User: The target is a bacterial mitomycin resistance protein: MNPDKVDRSRVSTHTDLPNIGKAGAKDLELLGIHTPEQLKSQCPFEMYARLCQQTATRHDPCVIDVFISITRFINGEAPRPWWAYTAERKQVLQDKQ

The starting design is an antibody Fv: VH: QVQLQESGPGLVKPSETLSLTCTVSGFSIRFYSLHWVRQAPGKGLEWLGVIEYGGVTDYNTPFTSRLTISVDTSKNQFSLKLSSVTAADTAVYYCARMDNLALAHWGQGTLVTVSS VL: EIVLTQSPDFQSVTPKEKVTITCRASQSLSNSLHWYQQKPDQSPKLLIKHATTLESGIPSRFSGSGSGTDFTLTINSLEAEDAATYYCQQSLSFPWTFGQGTKLEIK

The two are predicted to dock like this:
């Protein structure tokens, strides 16, 4: 859903989350995440690594930015476009060494 | 090799604060969610809470006023503080790492006894 | 809070027999249920994740089935080393909860 249209009080399914469409919802189901609430304790970098492993595919790194956006949102942060997190993702990946 | 190790005092006096540290090796805690679970002698497992890499926590309801879980990513450690302890808090305390929504890696546990 | 009720609480079994342990949830979990084995004086060990997926390194005599509210852990041809307490745990909603445990002893 477009982040500008997200209503926290009405979130019940994956497509109610910011930046999540049908493809994103399918990815979350592959990860064993069936409800938005299950995102509360998830690490977006582990989610990305696990998605790549399960699909045997190297996904676009912006998928990490999407996963950051939804985990931050479910933990109380305002809904934002995924590209708001690109700089943070790049910094964290550079710092993991 | 993923390893977690609990450490802290084995004996704590009633009304004082129980304080434990989980030291990890073989992974960086900044990329995982970390949990505390306890088990009273002869009893079942009780989930205490979780911390995710950004510092956001969730605590089991009976502990929300007494429990603090924190993380120090620079030291690759996370910790538990439980205030105002009683004999009911006597238990083996485990730290655990979540993988794929399951607790896949556990420390060996440390017994904490609350006694005068 | 989601309550998990295991059955039986205790079972004494002969080696080579098939053993089933059940876990019933107070609400639907989909497949967000996991099984652990705990041997005396040891930490819990993950056996089955997401109701049916065997964890790497776990013997194939262990299997899980069910979804929703009714789940089963099965041990086909019990071995002496399987004497332990078994717990189910849900990861659908915080607070995460465990069943009360099922203790298996070998005759």
């Amino acid at each position: 859903m477009n982040p500008d249209k997200v209503d926290r009080s009405r979130v019940s399914t994956h497509t109610d989350l910011p930046n999540i469409g049908k493809a994103g919802a399918k990815d979350l189901e592959l990860l064993g995440i069936h409800t938005p609430e299950q995102l509360k304790s998830q690490c977006p970098f582990e989610m990305y690594a696990r998605l790549c492993q399960q699909t045997a595919t190297r996904h676009d790194p912006c998928v990490i930015d999407v996963f950051i956006s939804i985990t931050r949102f479910i933990n109380g942060e305002a809904p934002r476009p995924w590209w708001a997190y690109t700089a943070e993702r790049k910094q964290v990946l550079q710092d993991k060494q | 090799q993923v390893q977690l190790q609990e450490s802290g005092p084995g004996l704590v006096k009633p009304s004082e604060t129980l304080s434990l540290t989980c030291t990890v090796s073989g992974f960086s805690i900044r990329f995982y969610s970390l949990h505390w679970v306890r088990q009273a002698p002869g009893k079942g497992l009780e989930w205490l809470g979780v911390i995710e890499y950004g510092g956001v926590t969730d605590y089991n309801t009976p502990f929300t006023s007494r429990l603090t879980i924190s993380v120090d990513t620079s030291k690759n450690q996370f910790s538990l503080k439980l205030s105002s302890v009683t004999a009911a808090d006597t238990a083996v305390y485990y730290c655990a790492r979540m993988d794929n929504l399951a607790l896949a890696h556990w420390g060996q546990g440390t017994l904490v006894t609350v006694s005068s | 809070e989601i309550v998990l009720t295991q059955s039986p609480d205790f079972q004494s079994v002969t080696p080579k027999e098939k053993v089933t342990i059940t876990c019933r949830a107070s609400q639907s979990l989909s497949n967000s249920l996991h099984w652990y084995q705990q041997k005396p004086d040891q930490s819990p060990k993950l056996l089955i994740k997401h109701a049916t997926t065997l964890e790497s390194g776990i013997p194939s005599r262990f299997s899980g089935s069910g979804s929703g509210t009714d789940f089963t852990l099965t041990i086909n041809s019990l071995e002496a080393e399987d004497a332990a307490t078994y717990y189910c745990q849900q990861s659908l909603s915080f607070p995460w909860t465990f069943g009360q445990g099922t203790k298996l002893e070998i005759k």

How does it sit on the target?

Model: H: and L: mark the antibody's heavy and light chains, each numbered sequentially. H:Ser33, H:Glu52, H:Met98 and L:Phe94 gather around target Ser41. H:Phe31 and H:Tyr53 lie against target Phe45, while the light chain hydrogen-bonds to target His34, Glu37 and Gln38. All structures, and all gains or losses in binding, are computed rather than measured.

User: What does mutating H:asparagine 100 to serine do?

Model: The asparagine touches and hydrogen-bonds to target Arg50. The mutation is predicted to be tolerated, with no gain, so the start remains the reference, the best design so far. Serine keeps both interactions, which probably explains the tie.

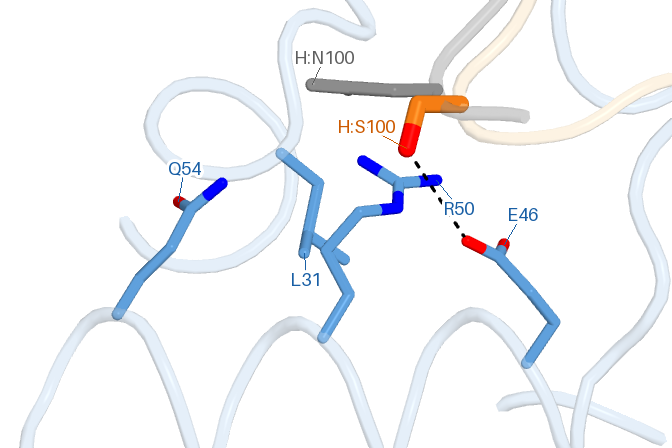
H:asparagine 100 (gray) to serine (orange), with target Leu31, Glu46, Arg50 and Gln54 in blue. Only one of the repeated predictions is pictured each time, with dashes for its possible hydrogen bonds; the text follows the consensus of the predictions, so the two can differ.

User: What about H:glutamate 52 to asparagine?

Model: The glutamate rests against target Ser41. This variant far outperforms the start in silico and becomes the reference. H:Asn52 hydrogen-bonds to the backbone of target Lys40, and H:Leu101 gains contact with target Gln38. A neutral amide can donate a hydrogen bond where a carboxylate cannot, and is probably less costly to bury.

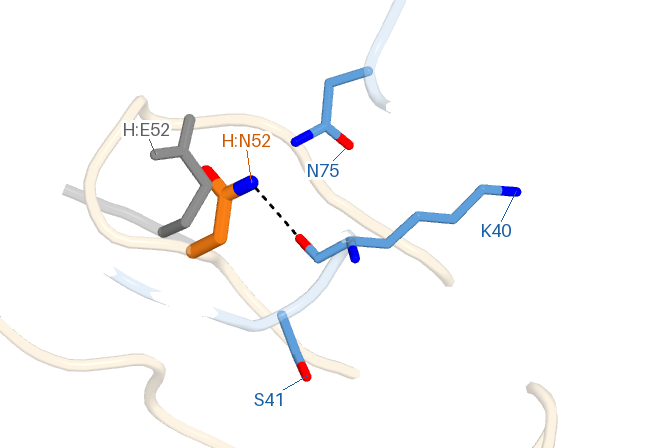
H:glutamate 52 to asparagine, beside target Lys40, Ser41 and Asn75.

User: And H:asparagine 100 to serine on this new reference?

Model: The asparagine still lies against target Arg50 and bonds to it. The predicted effect is again neutral, and asparagine stays. Serine's hydroxyl preserves those contacts, apparently standing in for the amide.

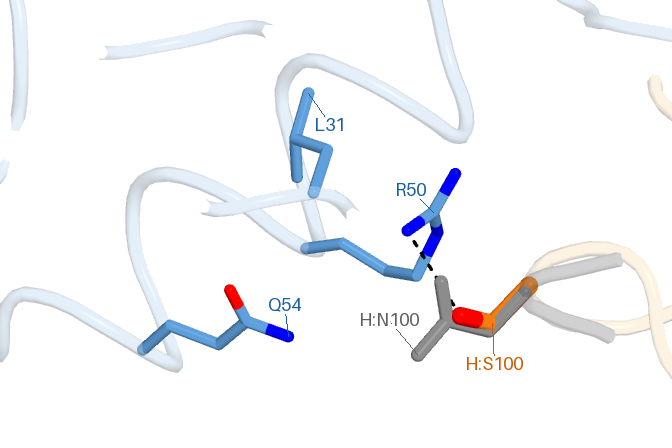
H:asparagine 100 to serine, near target Leu31, Arg50 and Gln54.

User: How does H:leucine 101 to glutamine fare?

Model: The leucine touches target Ile33, Gln38 and Gln42. By the score, the variant is level with the reference and is not kept. Glutamine hydrogen-bonds to target Gln38 and the Gly32 backbone, while H:Tyr32 loses target Glu46. The polar bonds may simply offset the lost packing.

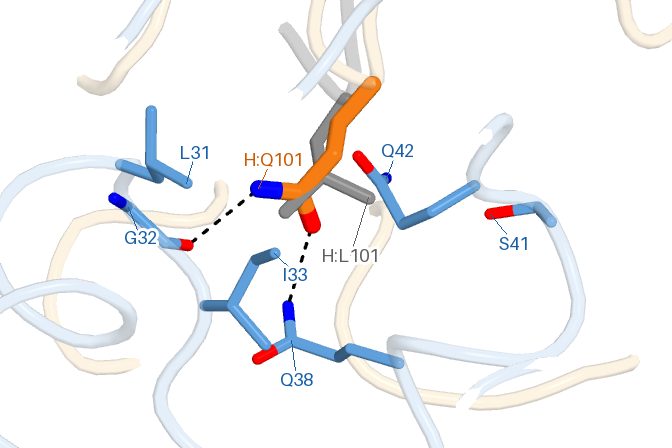
H:leucine 101 to glutamine, among target Gly32, Ile33, Gln38 and Gln42.

User: What happens with H:phenylalanine 31 to leucine?

Model: In the reference, the ring meets target Cys43, Phe45, Val92 and Lys96. The variant is predicted to bind worse. Leucine retains only Phe45 and Lys96, suggesting that it is too small to cover this largely nonpolar patch. Elsewhere, L:Leu92 gains target Gln38 and H:Leu101 loses target Ile33.

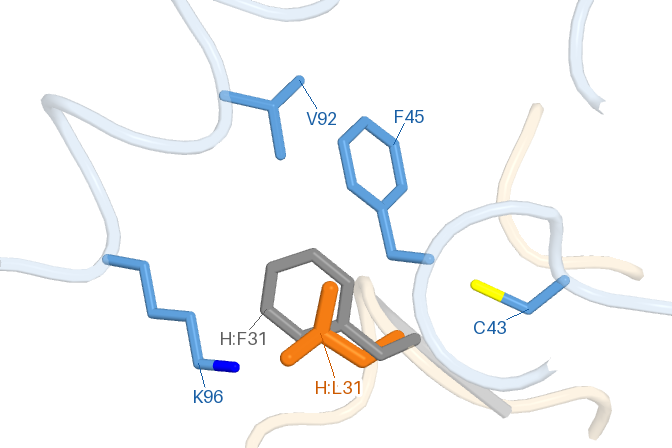
H:phenylalanine 31 to leucine, facing target Cys43, Phe45, Val92 and Lys96.

User: And H:phenylalanine 31 to isoleucine?

Model: This replaces the same ring on the same patch, and it also underperforms in silico. Isoleucine only grazes target Cys43. Hydrophobicity alone seems insufficient without the ring's reach and flat face, so phenylalanine stays.

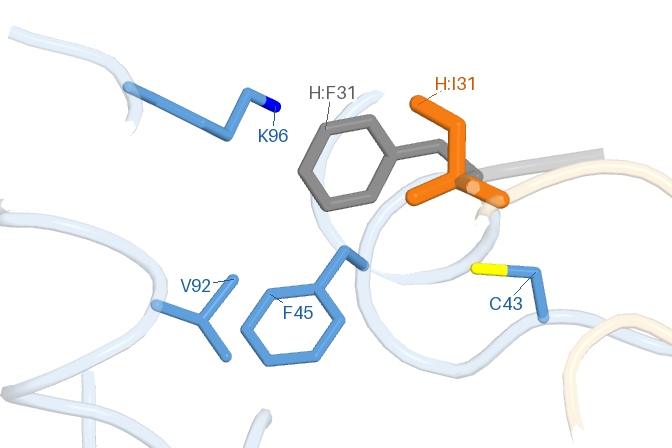
H:phenylalanine 31 to isoleucine, with target Cys43, Phe45, Val92 and Lys96.

User: What does H:serine 33 to tyrosine do?

Model: The serine sits against target Ser41 and hydrogen-bonds to its backbone. The mutation is predicted to be severely damaging. The antibody can no longer be placed reliably, so its new contacts are uncertain. Plausibly, a large ring cannot fit where the partners approach so closely.

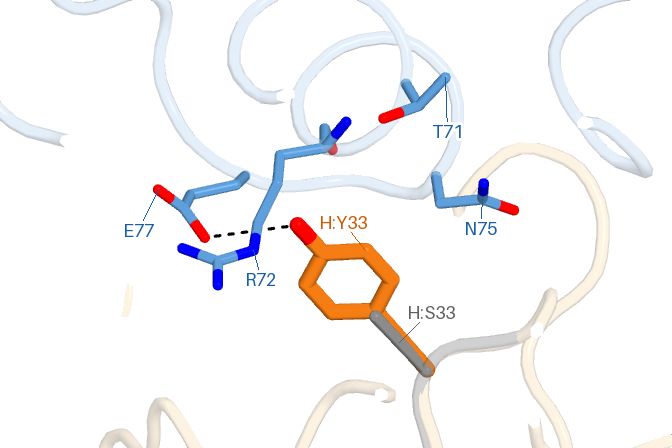
H:serine 33 to tyrosine, with the reference overlaid on the variant's pose near target Thr71, Arg72, Asn75 and Glu77.

User: How about H:leucine 101 to tyrosine?

Model: Leucine's partners are still target Ile33, Gln38 and Gln42. The variant is inferior by the score. Tyrosine keeps them all, adds target Gly32 and hydrogen-bonds to the Gln38 backbone, while H:Tyr32 loses target Glu46. That loss also accompanies the tolerated glutamine, so the contacts do not explain the decline. The rigid ring may be harder to accommodate.

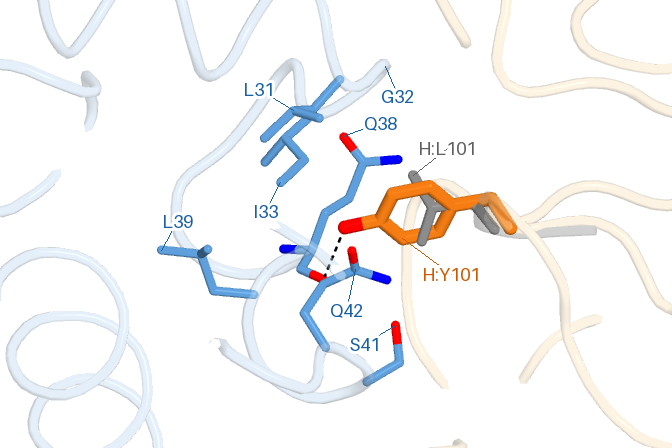
H:leucine 101 to tyrosine, among target Gly32, Ile33, Gln38 and Gln42.

User: What comes of H:valine 56 to histidine?

Model: The valine leans on target Asn75. Predicted binding is about the same, and valine stays. Histidine makes the same contact, suggesting room for a larger side chain, though H:Tyr32 again loses target Glu46.

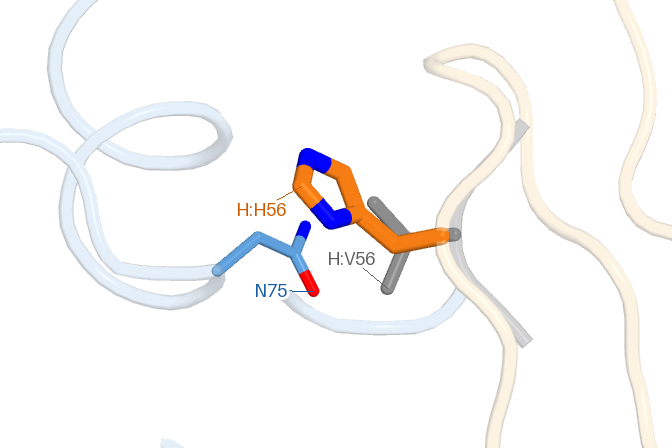
H:valine 56 to histidine, beside target Asn75.

User: And H:tyrosine 32 to leucine?

Model: The tyrosine lies against target Glu46. The variant matches the reference in silico and is not adopted. Leucine makes no lasting contact, and H:Asn100 loses its hydrogen bond to target Arg50 while H:Asn52 gains one to target Asn75. Target Glu46 forms a salt bridge with H:Arg97 but also lies near the negatively charged H:Asp99. These shifts may cancel out.

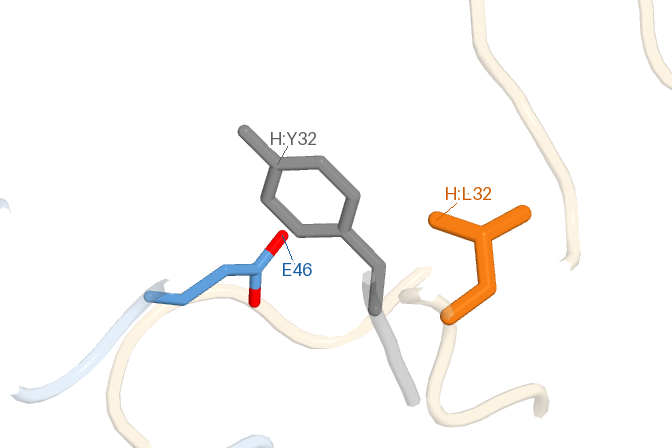
H:tyrosine 32 to leucine, near target Glu46.

User: What about H:asparagine 52 to leucine?

Model: The asparagine bonds to the backbone of target Lys40. The predicted effect is strongly negative, and no trustworthy binding arrangement emerges. Leucine is similar in size but, like glutamate, has no side-chain hydrogen-bond donor, which suggests that the amide is what matters.

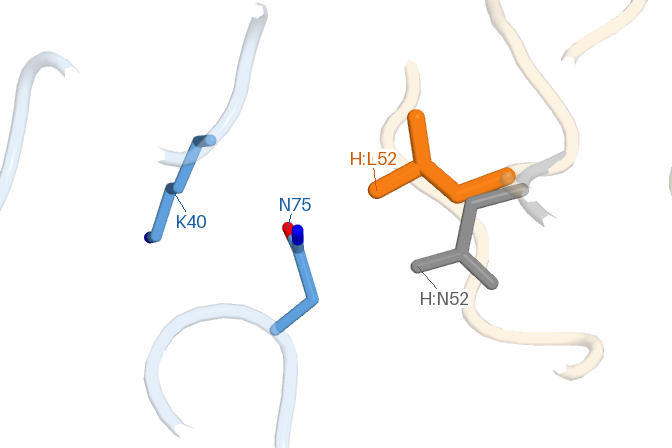
H:asparagine 52 to leucine, with the reference superimposed on the variant's pose, alongside target Lys40 and Asn75.

User: How does H:valine 56 to alanine compare?

Model: Valine's partner is target Asn75. The mutation is predicted to be tolerated, leaving the reference unchanged. Alanine still reaches Asn75, although H:Tyr32 loses target Glu46 and H:Leu101 loses target Ile33. Given the histidine result, size seems to matter little here.

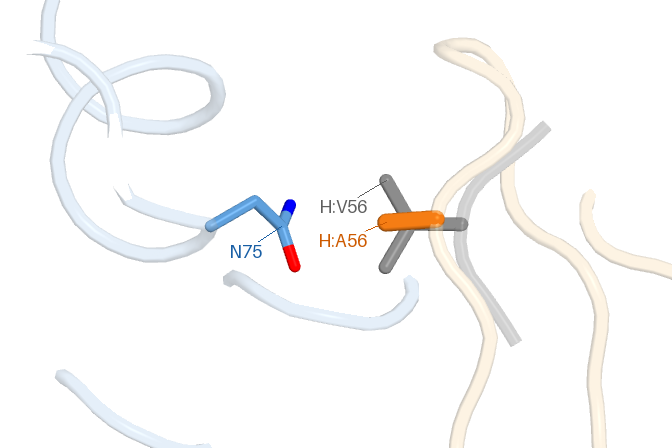
H:valine 56 to alanine, next to target Asn75.

User: What does H:aspartate 58 to serine do?

Model: The aspartate only brushes target Lys40. The variant is equivalent by the score and is set aside. Serine has no consistent partner, and H:Tyr32 loses target Glu46. The charge probably contributes little from the fringe of the interface.

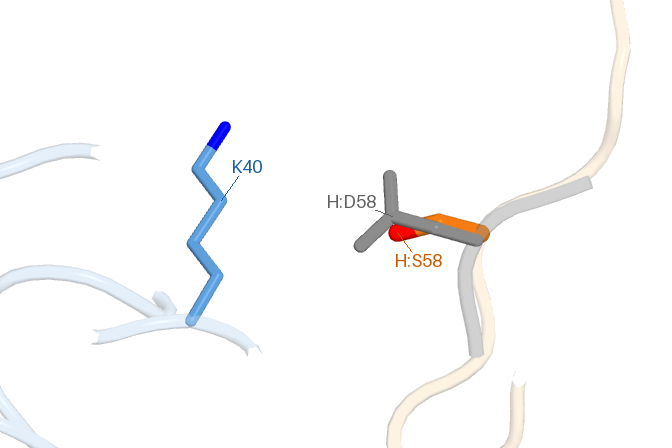
H:aspartate 58 to serine, near target Lys40.

User: And H:methionine 98 to glutamine?

Model: The methionine rests on target Ser41. This variant is predicted to bind better and becomes the reference. Glutamine hydrogen-bonds to Ser41, so a polar tip on a side chain of similar length probably suits this spot. Nearby, H:Asn100 gains a bond to the backbone of target Leu31 and, through its own backbone, another to target Gln42. H:Leu101 loses target Ile33.

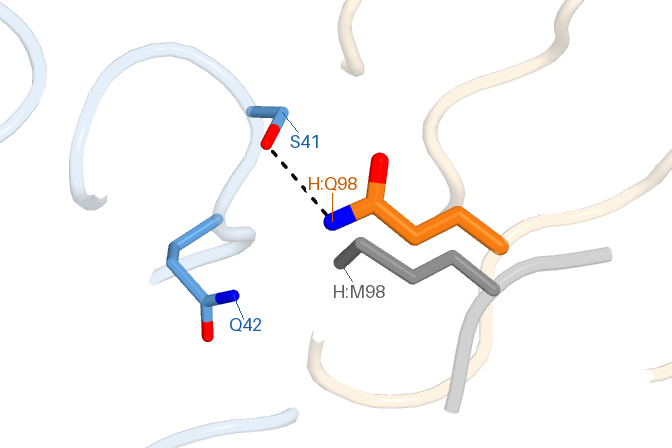
H:methionine 98 to glutamine, beside target Ser41 and Gln42.

User: What happens with H:glycine 54 to isoleucine?

Model: The glycine has no persistent contact with the target. The mutation is predicted to be advantageous and is carried into the reference. Isoleucine lies against target Arg72 and Asn75, and H:Asn52 gains a hydrogen bond to Asn75. The added side chain likely covers surface that glycine leaves unused.

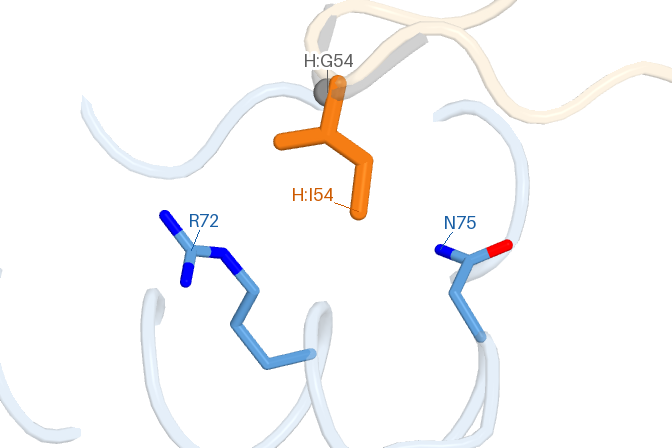
H:glycine 54 to isoleucine, with target Arg72 and Asn75.

User: How about L:serine 30 to tyrosine?

Model: The serine touches target His34. The predicted effect is neutral, so serine stays. Tyrosine meets the same histidine without finding another partner, and its extra bulk seems to add little.

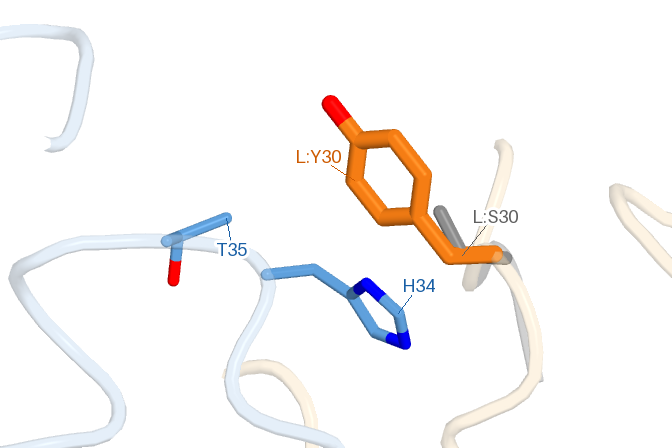
L:serine 30 to tyrosine, near target His34 and Thr35.

User: Which design is best overall?

Model: The best combines H:glutamate 52 to asparagine, H:methionine 98 to glutamine and H:glycine 54 to isoleucine. It far outperforms the start in silico, and its interface is modelled with confidence.

Its sequence is: VH: QVQLQESGPGLVKPSETLSLTCTVSGFSIRFYSLHWVRQAPGKGLEWLGVINYIGVTDYNTPFTSRLTISVDTSKNQFSLKLSSVTAADTAVYYCARQDNLALAHWGQGTLVTVSS VL: EIVLTQSPDFQSVTPKEKVTITCRASQSLSNSLHWYQQKPDQSPKLLIKHATTLESGIPSRFSGSGSGTDFTLTINSLEAEDAATYYCQQSLSFPWTFGQGTKLEIK

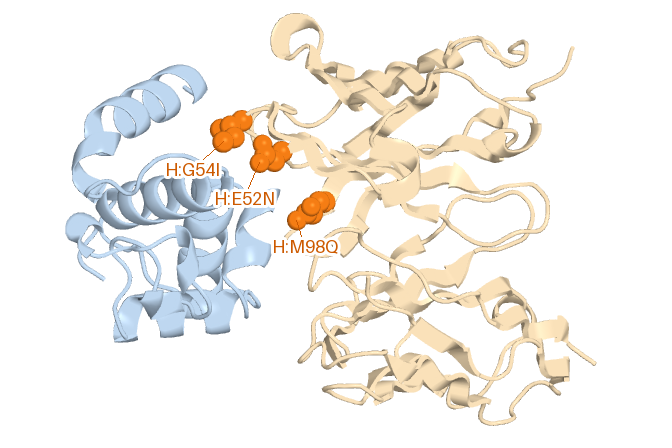
The whole final complex, with the target pale blue, the antibody pale orange and the side chains that differ from the start as orange spheres.

User: What does this target want from a binder?

Model: The predictions favor neutral hydrogen-bonding groups around target Lys40 and Ser41: a small H:Ser33 and amides at H:Asn52 and H:Gln98. Around this polar center they favor packing, with aromatic H:Phe31 on the patch around target Phe45 and H:Ile54 against target Arg72 and Asn75. H:Tyr53 and the light-chain contacts with target Glu37 and Gln38 also support the modelled interface, though no variant tests them directly.

The predictions argue against glutamate or leucine at H:52, tyrosine at H:33 or H:101, and leucine or isoleucine at H:31. The substitutions at H:32, H:56, H:58, H:100 and L:30 leave predicted binding about the same, so those positions appear to offer more freedom.